The surface this binder covers is mostly helical: a patch of isoleucines, valine and tyrosine, with acidic side chains along one edge and polar and basic ones along another. It belongs to an HPt domain-containing protein from Bacteroidota, and the sequence may be just one domain of it.

Target: MEYTIFKPEYLLSISGGDREIMAEIAGIFGNQVPEFLTGMKNLLKEEKYPELGLLAHKAKGSVTVLGMDETAKMLKEFELLAKGGEQKERYEGFIAVFEADSARVMEEVNDYLGKNI

Starting minibinder, 71 residues: DAPLDGLSRRYRLESPPYRRVIRRMGEAKRAGRDARPEYREFIRLLFYGEEPIEDSEDGVRLLQALADYIQ

In silico complex, binder last:
């Protein structure tokens, strides 16, 4: 499988190649994604923009450890706009990109772990 | 524990949960014990904690430094 979002070297460097640590990091991210998405969609619906920005900030931290650099840049922009309550018409799109990138990276990470565990 | 103290100050991880895990990691390393359990606990704290590192790239650098330390 060709990796378009996942950068294995990030996972390798922070795990030291330890299979249990790699699997744990992947599992944590997989558990966080649905919570981030539900939280982002609810906060957007409730018009809680500063809280939405904080959640985008947390999501940015999580994607960075998997080397999802473009997703991290997008989430940084989302964080800053939401904290200022600016360009609200774009927020749904940011969440949709995060959802798509997260689904793809989980496929890539699981493929990687299946070949290298 | 100079390497761990330097990391704690550099990344401003001085709240009690972070300090406790970092201290235990150093104790394990000095005792010649496997510190990977403490490192995994730190990873969970970083992902689930209420005080995320403000700069995400600093978070990756910190994790890399800790992974090297416990080797």
């Amino acid at each position: 499988m060709e990796y378009t979002i996942f950068k294995p070297e990030y996972l390798l460097s922070i795990s030291g190649g330890d299979r249990e640590i790699m699997a744990e990091i992947a599992g944590i991210f997989g558990n966080q994604v649905p919570e981030f998405l539900t939280g982002m969609k609810n906060l957007l619906k409730e018009e809680k923009y500063p809280e939405l920005g904080l959640l985008a900030h947390k999501a940015k931290g999580s994607v960075t450890v998997l080397g999802m650099d473009e997703t991290a840049k997008m989430l940084k922009e989302f964080e800053l706009l939401a904290k200022g309550g600016e360009q609200k018409e774009r927020y749904e799109g940011f969440i949709a990109v995060f959802e798509a990138d997260s689904a793809r990276v989980m496929e890539e990470v699981n493929d990687y772990l299946g070949k290298n565990i | 524990d100079a390497p761990l103290d330097g990391l704690s100050r550099r990344y401003r991880l001085e709240s009690p949960p972070y300090r406790r895990v970092i201290r235990r990691m150093g104790e394990a390393k000095r005792a010649g014990r496997d510190a990977r359990p403490e490192y995994r606990e730190f990873i969970r704290l970083l992902f689930y904690g209420e005080e995320p590192i403000e700069d995400s790239e600093d978070g990756v650098r910190l994790l890399q430094a800790l992974a090297d330390y416990i080797q």

Every structure and binding outcome here comes from computation, not experiment. The binder lays its helices 3 and 4 across target I14, I21, I25, I28 and V65, with arginines facing target D18, E20 and E24. Each mutant is built on, and compared with, the working design, meaning the best so far. Swaps are always in the binder.

What does P3E do, in helix 1, where the proline makes no steady contact with the target?

Result: The swap is predicted to be advantageous and joins the working design. The glutamate makes no steady contact either. Binder F47 picks up target L66 while Y39 and R40 each lose a contact, which leaves the gain unexplained.

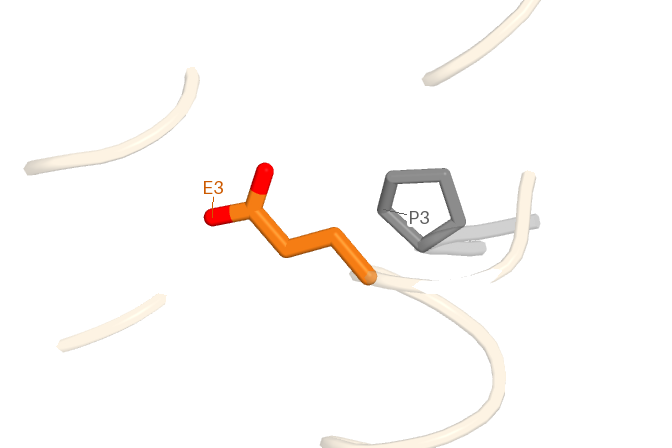
P3E, with no target residue near enough to draw; close-ups show old side chains gray, new ones orange and target residues blue. Only one of the repeated predictions is pictured each time, with dashes for its possible hydrogen bonds; the text counts only contacts that most of the models share.

How does a mutant with R40Y, E54R, V60L and L63Y fare? R40 forms salt bridges with target E20 and E24, loop residue E54 grazes target H57 and K60, V60 touches target Y10, and L63 rests on target I14 and V65.

Result: It is predicted to be severely damaging, and no reliable complex emerges. Lost salt bridges or crowding at 63 could be responsible, but the four swaps cannot be separated.

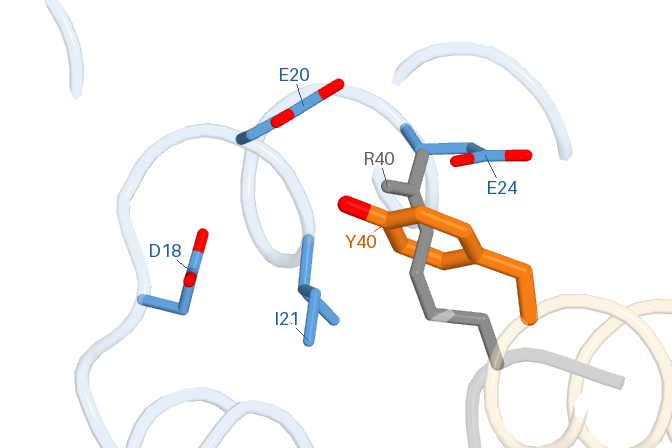
R40Y beside target D18, E20, I21 and E24.

What about L63W alone, enlarging the helix 4 leucine that lies against target I14 and V65?

Result: This is predicted to be very damaging. Tryptophan reaches the same two residues, but binder R44, L46 and F47 each lose a contact. The large ring probably props the neighbouring helix away from the target.

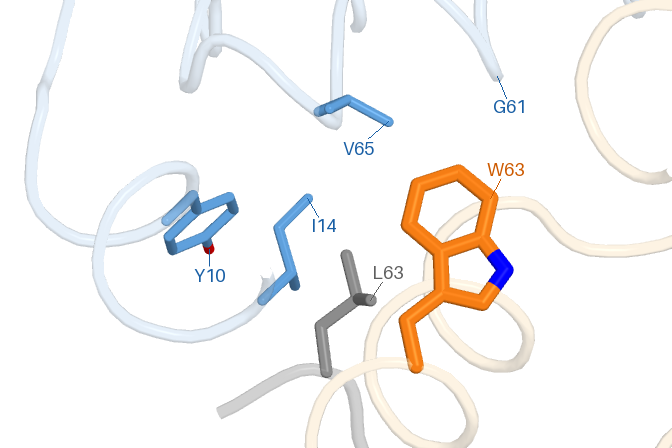
L63W with target Y10, I14, G61 and V65.

Can helix 3 take R40E and I43K? R40 pairs with target E20 and E24, and I43 packs against target I25.

Result: The pair is predicted to be heavily damaging, with no dependable binding arrangement. Either swap could suffice: one points an acid at acids, and the other puts a charge against a hydrophobic side chain.

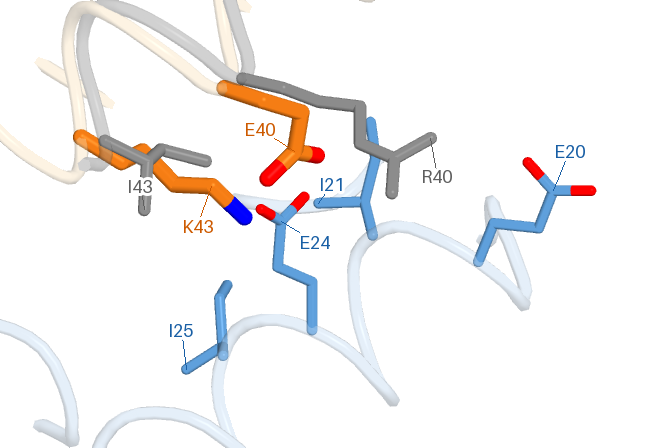
R40E and I43K, overlaid on the working design's pose, with target E20, I21, E24 and I25.

What happens with Y39I? This helix 3 tyrosine leans on target I14 and hydrogen-bonds to its backbone.

Result: The swap is predicted to be strongly damaging. Isoleucine only brushes target I14 and I21, and contacts shift elsewhere. It lacks both the reach and the hydroxyl that seem to anchor tyrosine here.

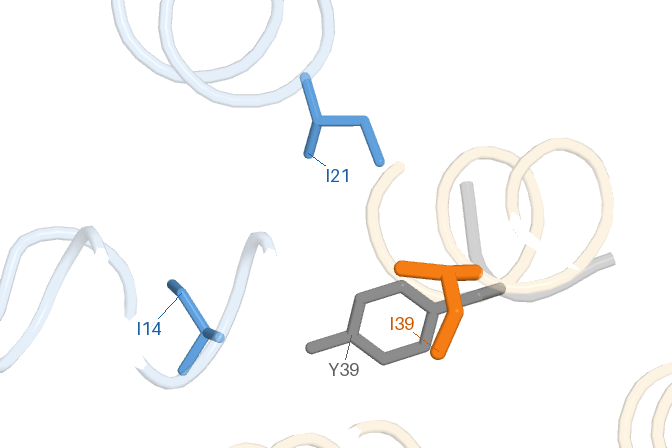
Y39I near target I14 and I21.

Where do R36L, R44Y, L46V and E54K lead? In helix 3, R36 and R44 form salt bridges with target D18 and E24 respectively, and L46 touches target V65. E54 skims target H57 and K60.

Result: Together they are predicted to be severely damaging, and the binder finds no convincing placement. Removing two salt bridges is a plausible cause, though no swap is isolated.

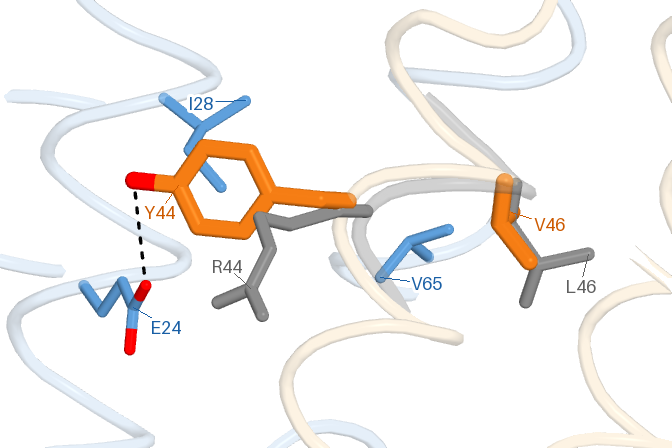
R44Y and L46V with target E24, I28 and V65.

What comes of E38I in helix 3 and G59Q in helix 4, where neither original residue steadily touches the target?

Result: The mutant is predicted to be advantageous, and both swaps are kept. I38 stays out of contact, while Q59 hydrogen-bonds to the backbone of target G61. Binder E54 also gains a backbone hydrogen bond with target H57, though some packing is lost elsewhere. Glutamine may help by reaching backbone that a target glycine leaves exposed, but I38 could contribute too.

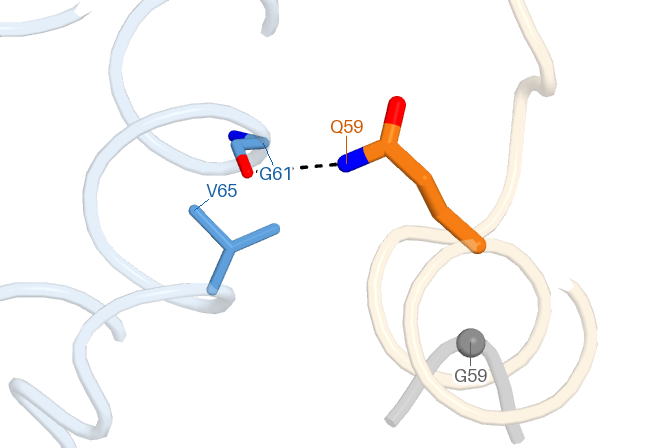
G59Q beside target G61 and V65.

Do R10E and E54D matter? R10, in helix 1, has no steady target contact, and E54 has its backbone bond with target H57.

Result: They are predicted to be tolerated, with essentially no change, and are not kept. E10 stays clear of the target and D54 preserves the bond, as expected if it does not depend on side-chain length.

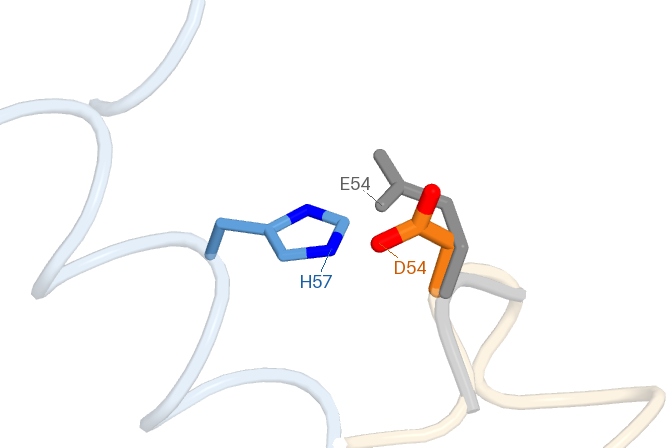
E54D next to target H57.

How about R36Y, I43L, F47E and A67V? R36 pairs with target D18, and I43 meets target I25. F47, in helix 3, covers target I28 and V65 and has a backbone hydrogen bond with target Q32. A67, in helix 4, touches target I14.

Result: This set is predicted to be highly damaging, leaving no trustworthy complex. A charge on the hydrophobic patch at 47 and the lost salt bridge at 36 are the likeliest suspects.

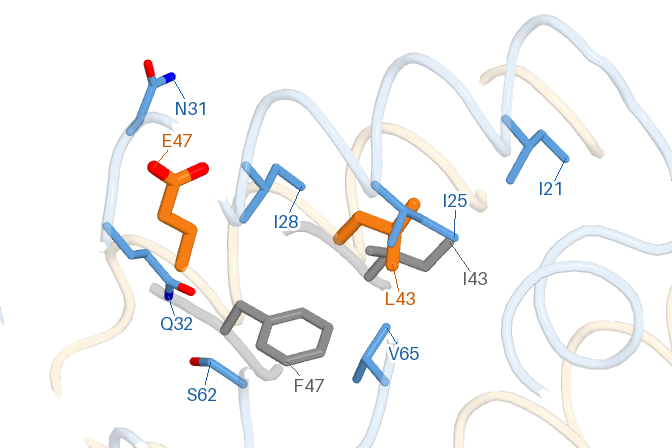
F47E and I43L with target I21, I25, I28, N31, Q32, S62 and V65.

What follows from R12G, I53V, A67V and Y69F? Only A67 has a steady target contact, with I14. R12 and I53 sit in loops, and Y69 in helix 4.

Result: The combination is predicted to be damaging. V67 adds target S15, and the backbone bond with target H57 passes from binder E54 to V53. These contacts do not account for the decline.

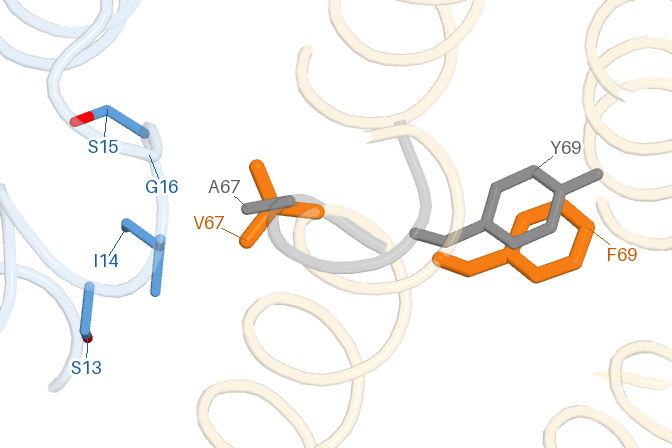
A67V and Y69F with target S13, I14, S15 and G16.

Can R36K and R40H stand in for the arginines that pair with target D18, E20 and E24 and lie over target I21?

Result: The prediction is that they are tolerated, about level with the working design, which stays unchanged. K36 keeps the salt bridge with target D18. H40 packs against target E20, I21 and E24 and hydrogen-bonds to E24, so a polar partner can apparently replace the salt bridges at 40.

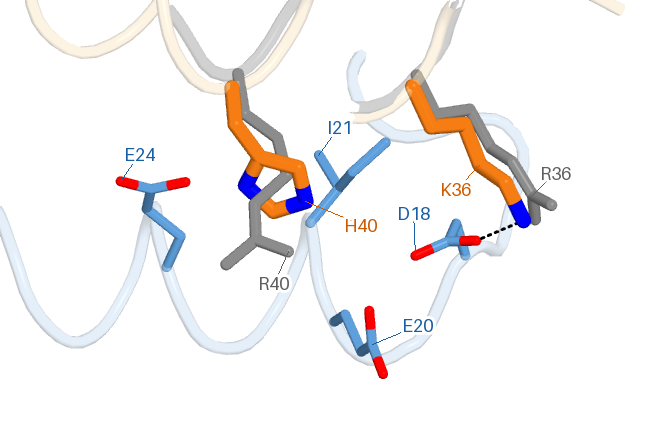
R40H and R36K facing target D18, E20, I21 and E24.

What is the effect of D68A, removing a helix 4 charge that has no steady target contact?

Result: It is predicted to be tolerated, making no real difference, and is not adopted. Alanine also stays off the target, so this position seems to matter little.

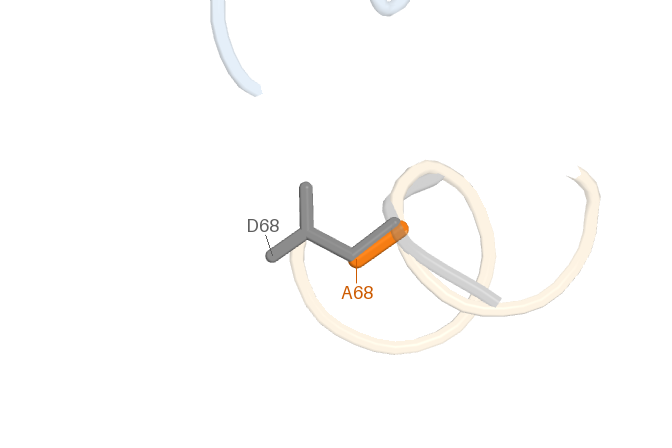
D68A, with no target residue close enough to draw.

How do R36T, F47E, L63F and Q64N fare? R36 pairs with target D18, F47 covers target I28 and V65, L63 meets target I14, and Q64, in helix 4, hydrogen-bonds to target S13.

Result: The mutant is predicted to be severely damaging, with no credible docking. Shorter side chains at 36 and 64 may fall short of their partners, while 47 gains a charge and 63 gains bulk. The blame cannot be divided.

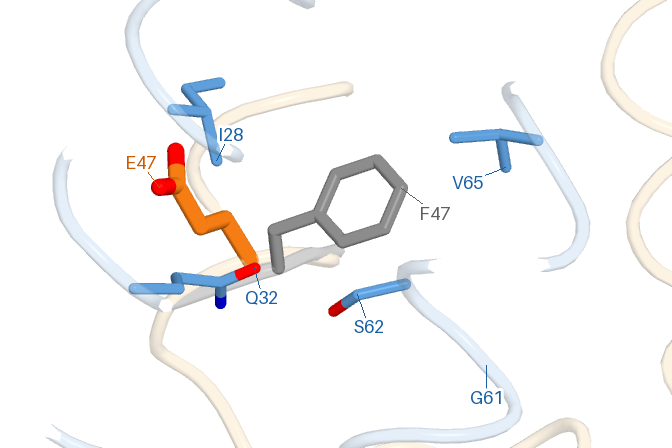
F47E, overlaid on the working design's pose, with target I28, Q32, G61, S62 and V65.

What do I43L, E54D, V60L and A67H bring? I43 touches target I25, E54 bonds through backbone with target H57, V60 contacts target Y10, T64 and V65, and A67 meets target I14.

Result: They are predicted to be advantageous, and all four enter the working design. L43 holds target I25, D54 adds a second hydrogen bond with target H57, and L60 retains only target Y10. H67 packs against target I14 and S15 and hydrogen-bonds to the S15 backbone, which valine did not do. Histidine is thus an appealing explanation, especially as E54D was neutral alongside R10E, but it is not tested alone.

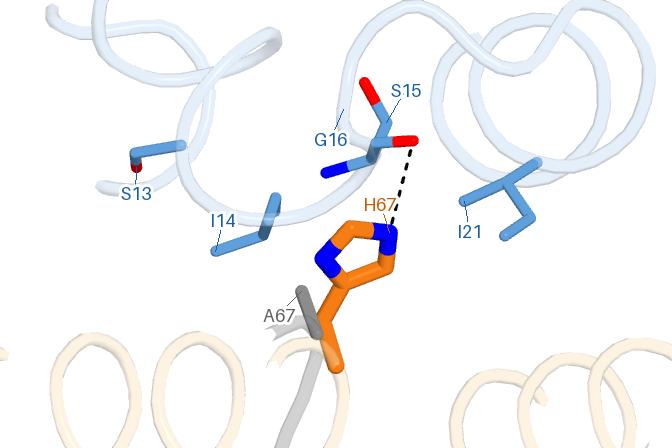
A67H with target S13, I14, S15, G16 and I21.

What does Y39V do, replacing the tyrosine that bonds to the backbone of target I14 and now rests on target I21?

Result: It is predicted to be very damaging, and no reliable complex forms. Like isoleucine, valine is short and has no hydroxyl, which supports an anchoring role for tyrosine.

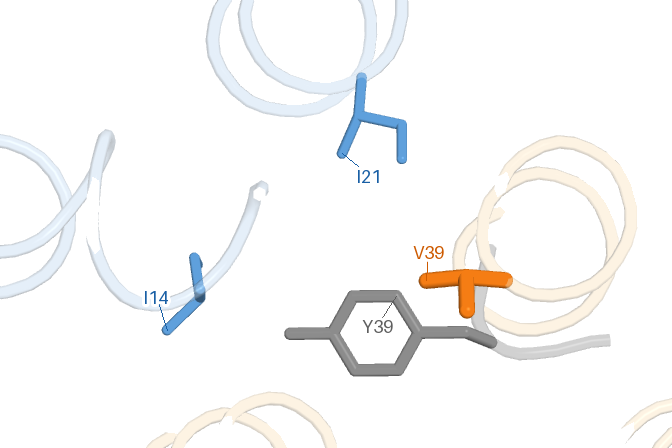
Y39V near target I14 and I21.

What happens with R36E, R40K, S56E and L63F? The arginines pair with target D18, E20 and E24. S56, in helix 4, hydrogen-bonds to target K60 and touches target T64, and L63 meets target I14.

Result: These are predicted to be heavily damaging, with no convincing placement. E36 would probably repel target D18, and 63 again carries a ring. The mutant says little about K40 or E56 individually.

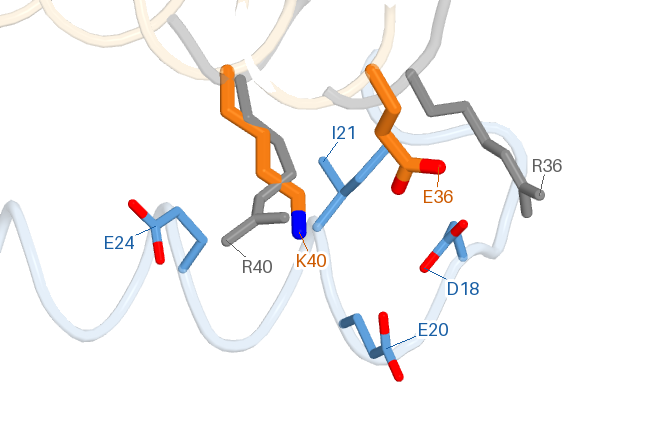
R40K and R36E with target D18, E20, I21 and E24.

And L63G, which removes the side chain lying against target I14?

Result: This swap is predicted to be strongly damaging. Glycine hardly reaches target I14, and binder R40, R44 and Y48 lose contacts. It likely leaves a hollow and loosens the helix. Taken with tryptophan, it suggests that 63 needs a medium-sized side chain.

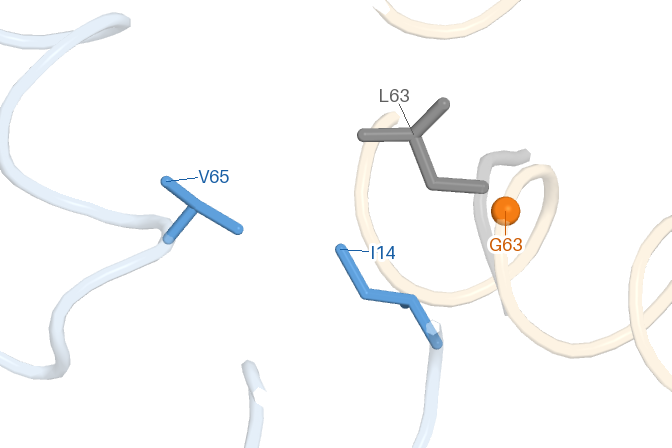
L63G with target I14 and V65.

How does pairing R40L with L63Y turn out? R40 lies over target I21 and bridges to target E20 and E24, while L63 touches target I14.

Result: The pair is predicted to be highly damaging. L40 still packs against target I21 and E24 but offers no polar bond. Y63 reaches target I14 and V65, while binder Y48 loses target N31. Unpartnered acids and excess bulk may both contribute.

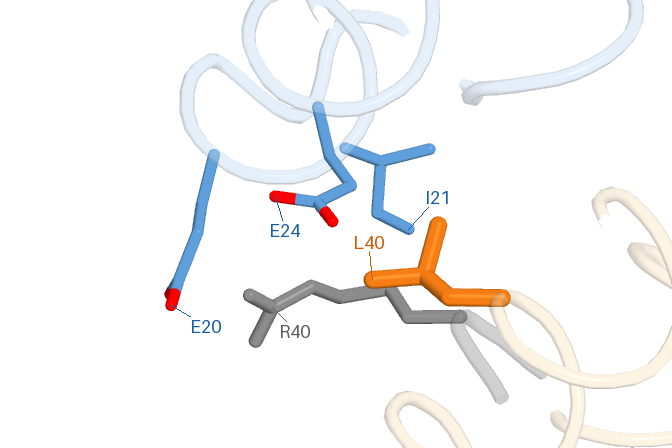
R40L facing target E20, I21 and E24.

What about F47L with D54N? F47 spans target I28 and V65 and has a backbone bond with target Q32, and D54 makes two hydrogen bonds with target H57.

Result: The mutant is predicted to be damaging, and the working design stands. L47 keeps only target I28, and N54 only the backbone bond. Leucine seems too small to span the patch, though the lost bond at 54 may also count.

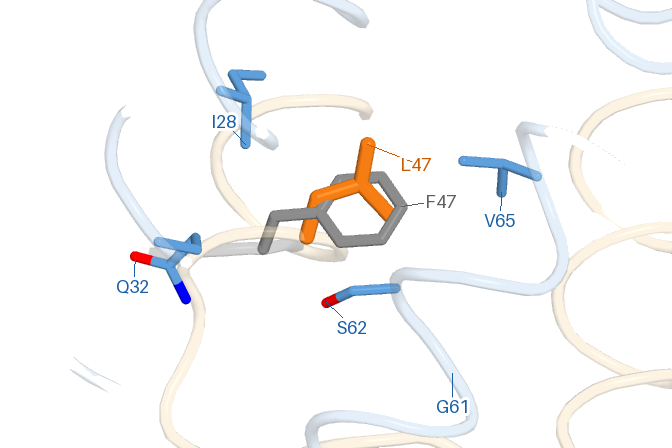
F47L with target I28, Q32, G61, S62 and V65.

The best design overall carries P3E, E38I, I43L, E54D, G59Q, V60L and A67H. It is predicted to bind far better than the start, with a confidently modelled interface.

Final sequence: DAELDGLSRRYRLESPPYRRVIRRMGEAKRAGRDARPIYREFLRLLFYGEEPIDDSEDQLRLLQALHDYIQ

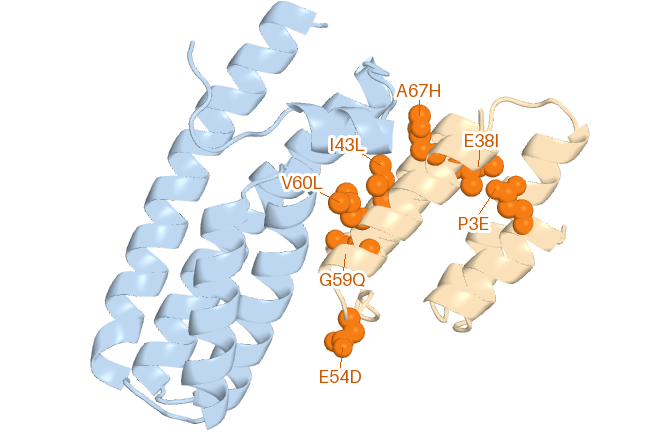
The final complex, with the target pale blue, the binder pale orange and side chains that differ from the start as orange spheres.

For this target, the predictions favor a hydrophobic centre with closely fitted side chains. The clearest cases are binder Y39, bonding to the backbone of target I14, and the medium-sized L63 packed against that same residue. Less directly, they favor phenylalanine at 47 over target I28 and V65, and leucine or isoleucine at 43 against target I25.

Along the acidic edge of target D18, E20 and E24, they favor arginine or lysine at binder 36, arginine or histidine at 40, and keeping R44. Binder D54, Q59 and H67 add hydrogen bonds to target H57, G61 and S15, though each arrives with other swaps. Binder Y48, S56 and Q64 complete the polar rim at target N31, K60 and S13.

The predictions argue against short branched residues at 39 and against glycine or aromatic rings at 63. On the evidence of combined swaps, they also disfavor charges at 43 or 47, and acidic or hydrophobic side chains facing the target's acids.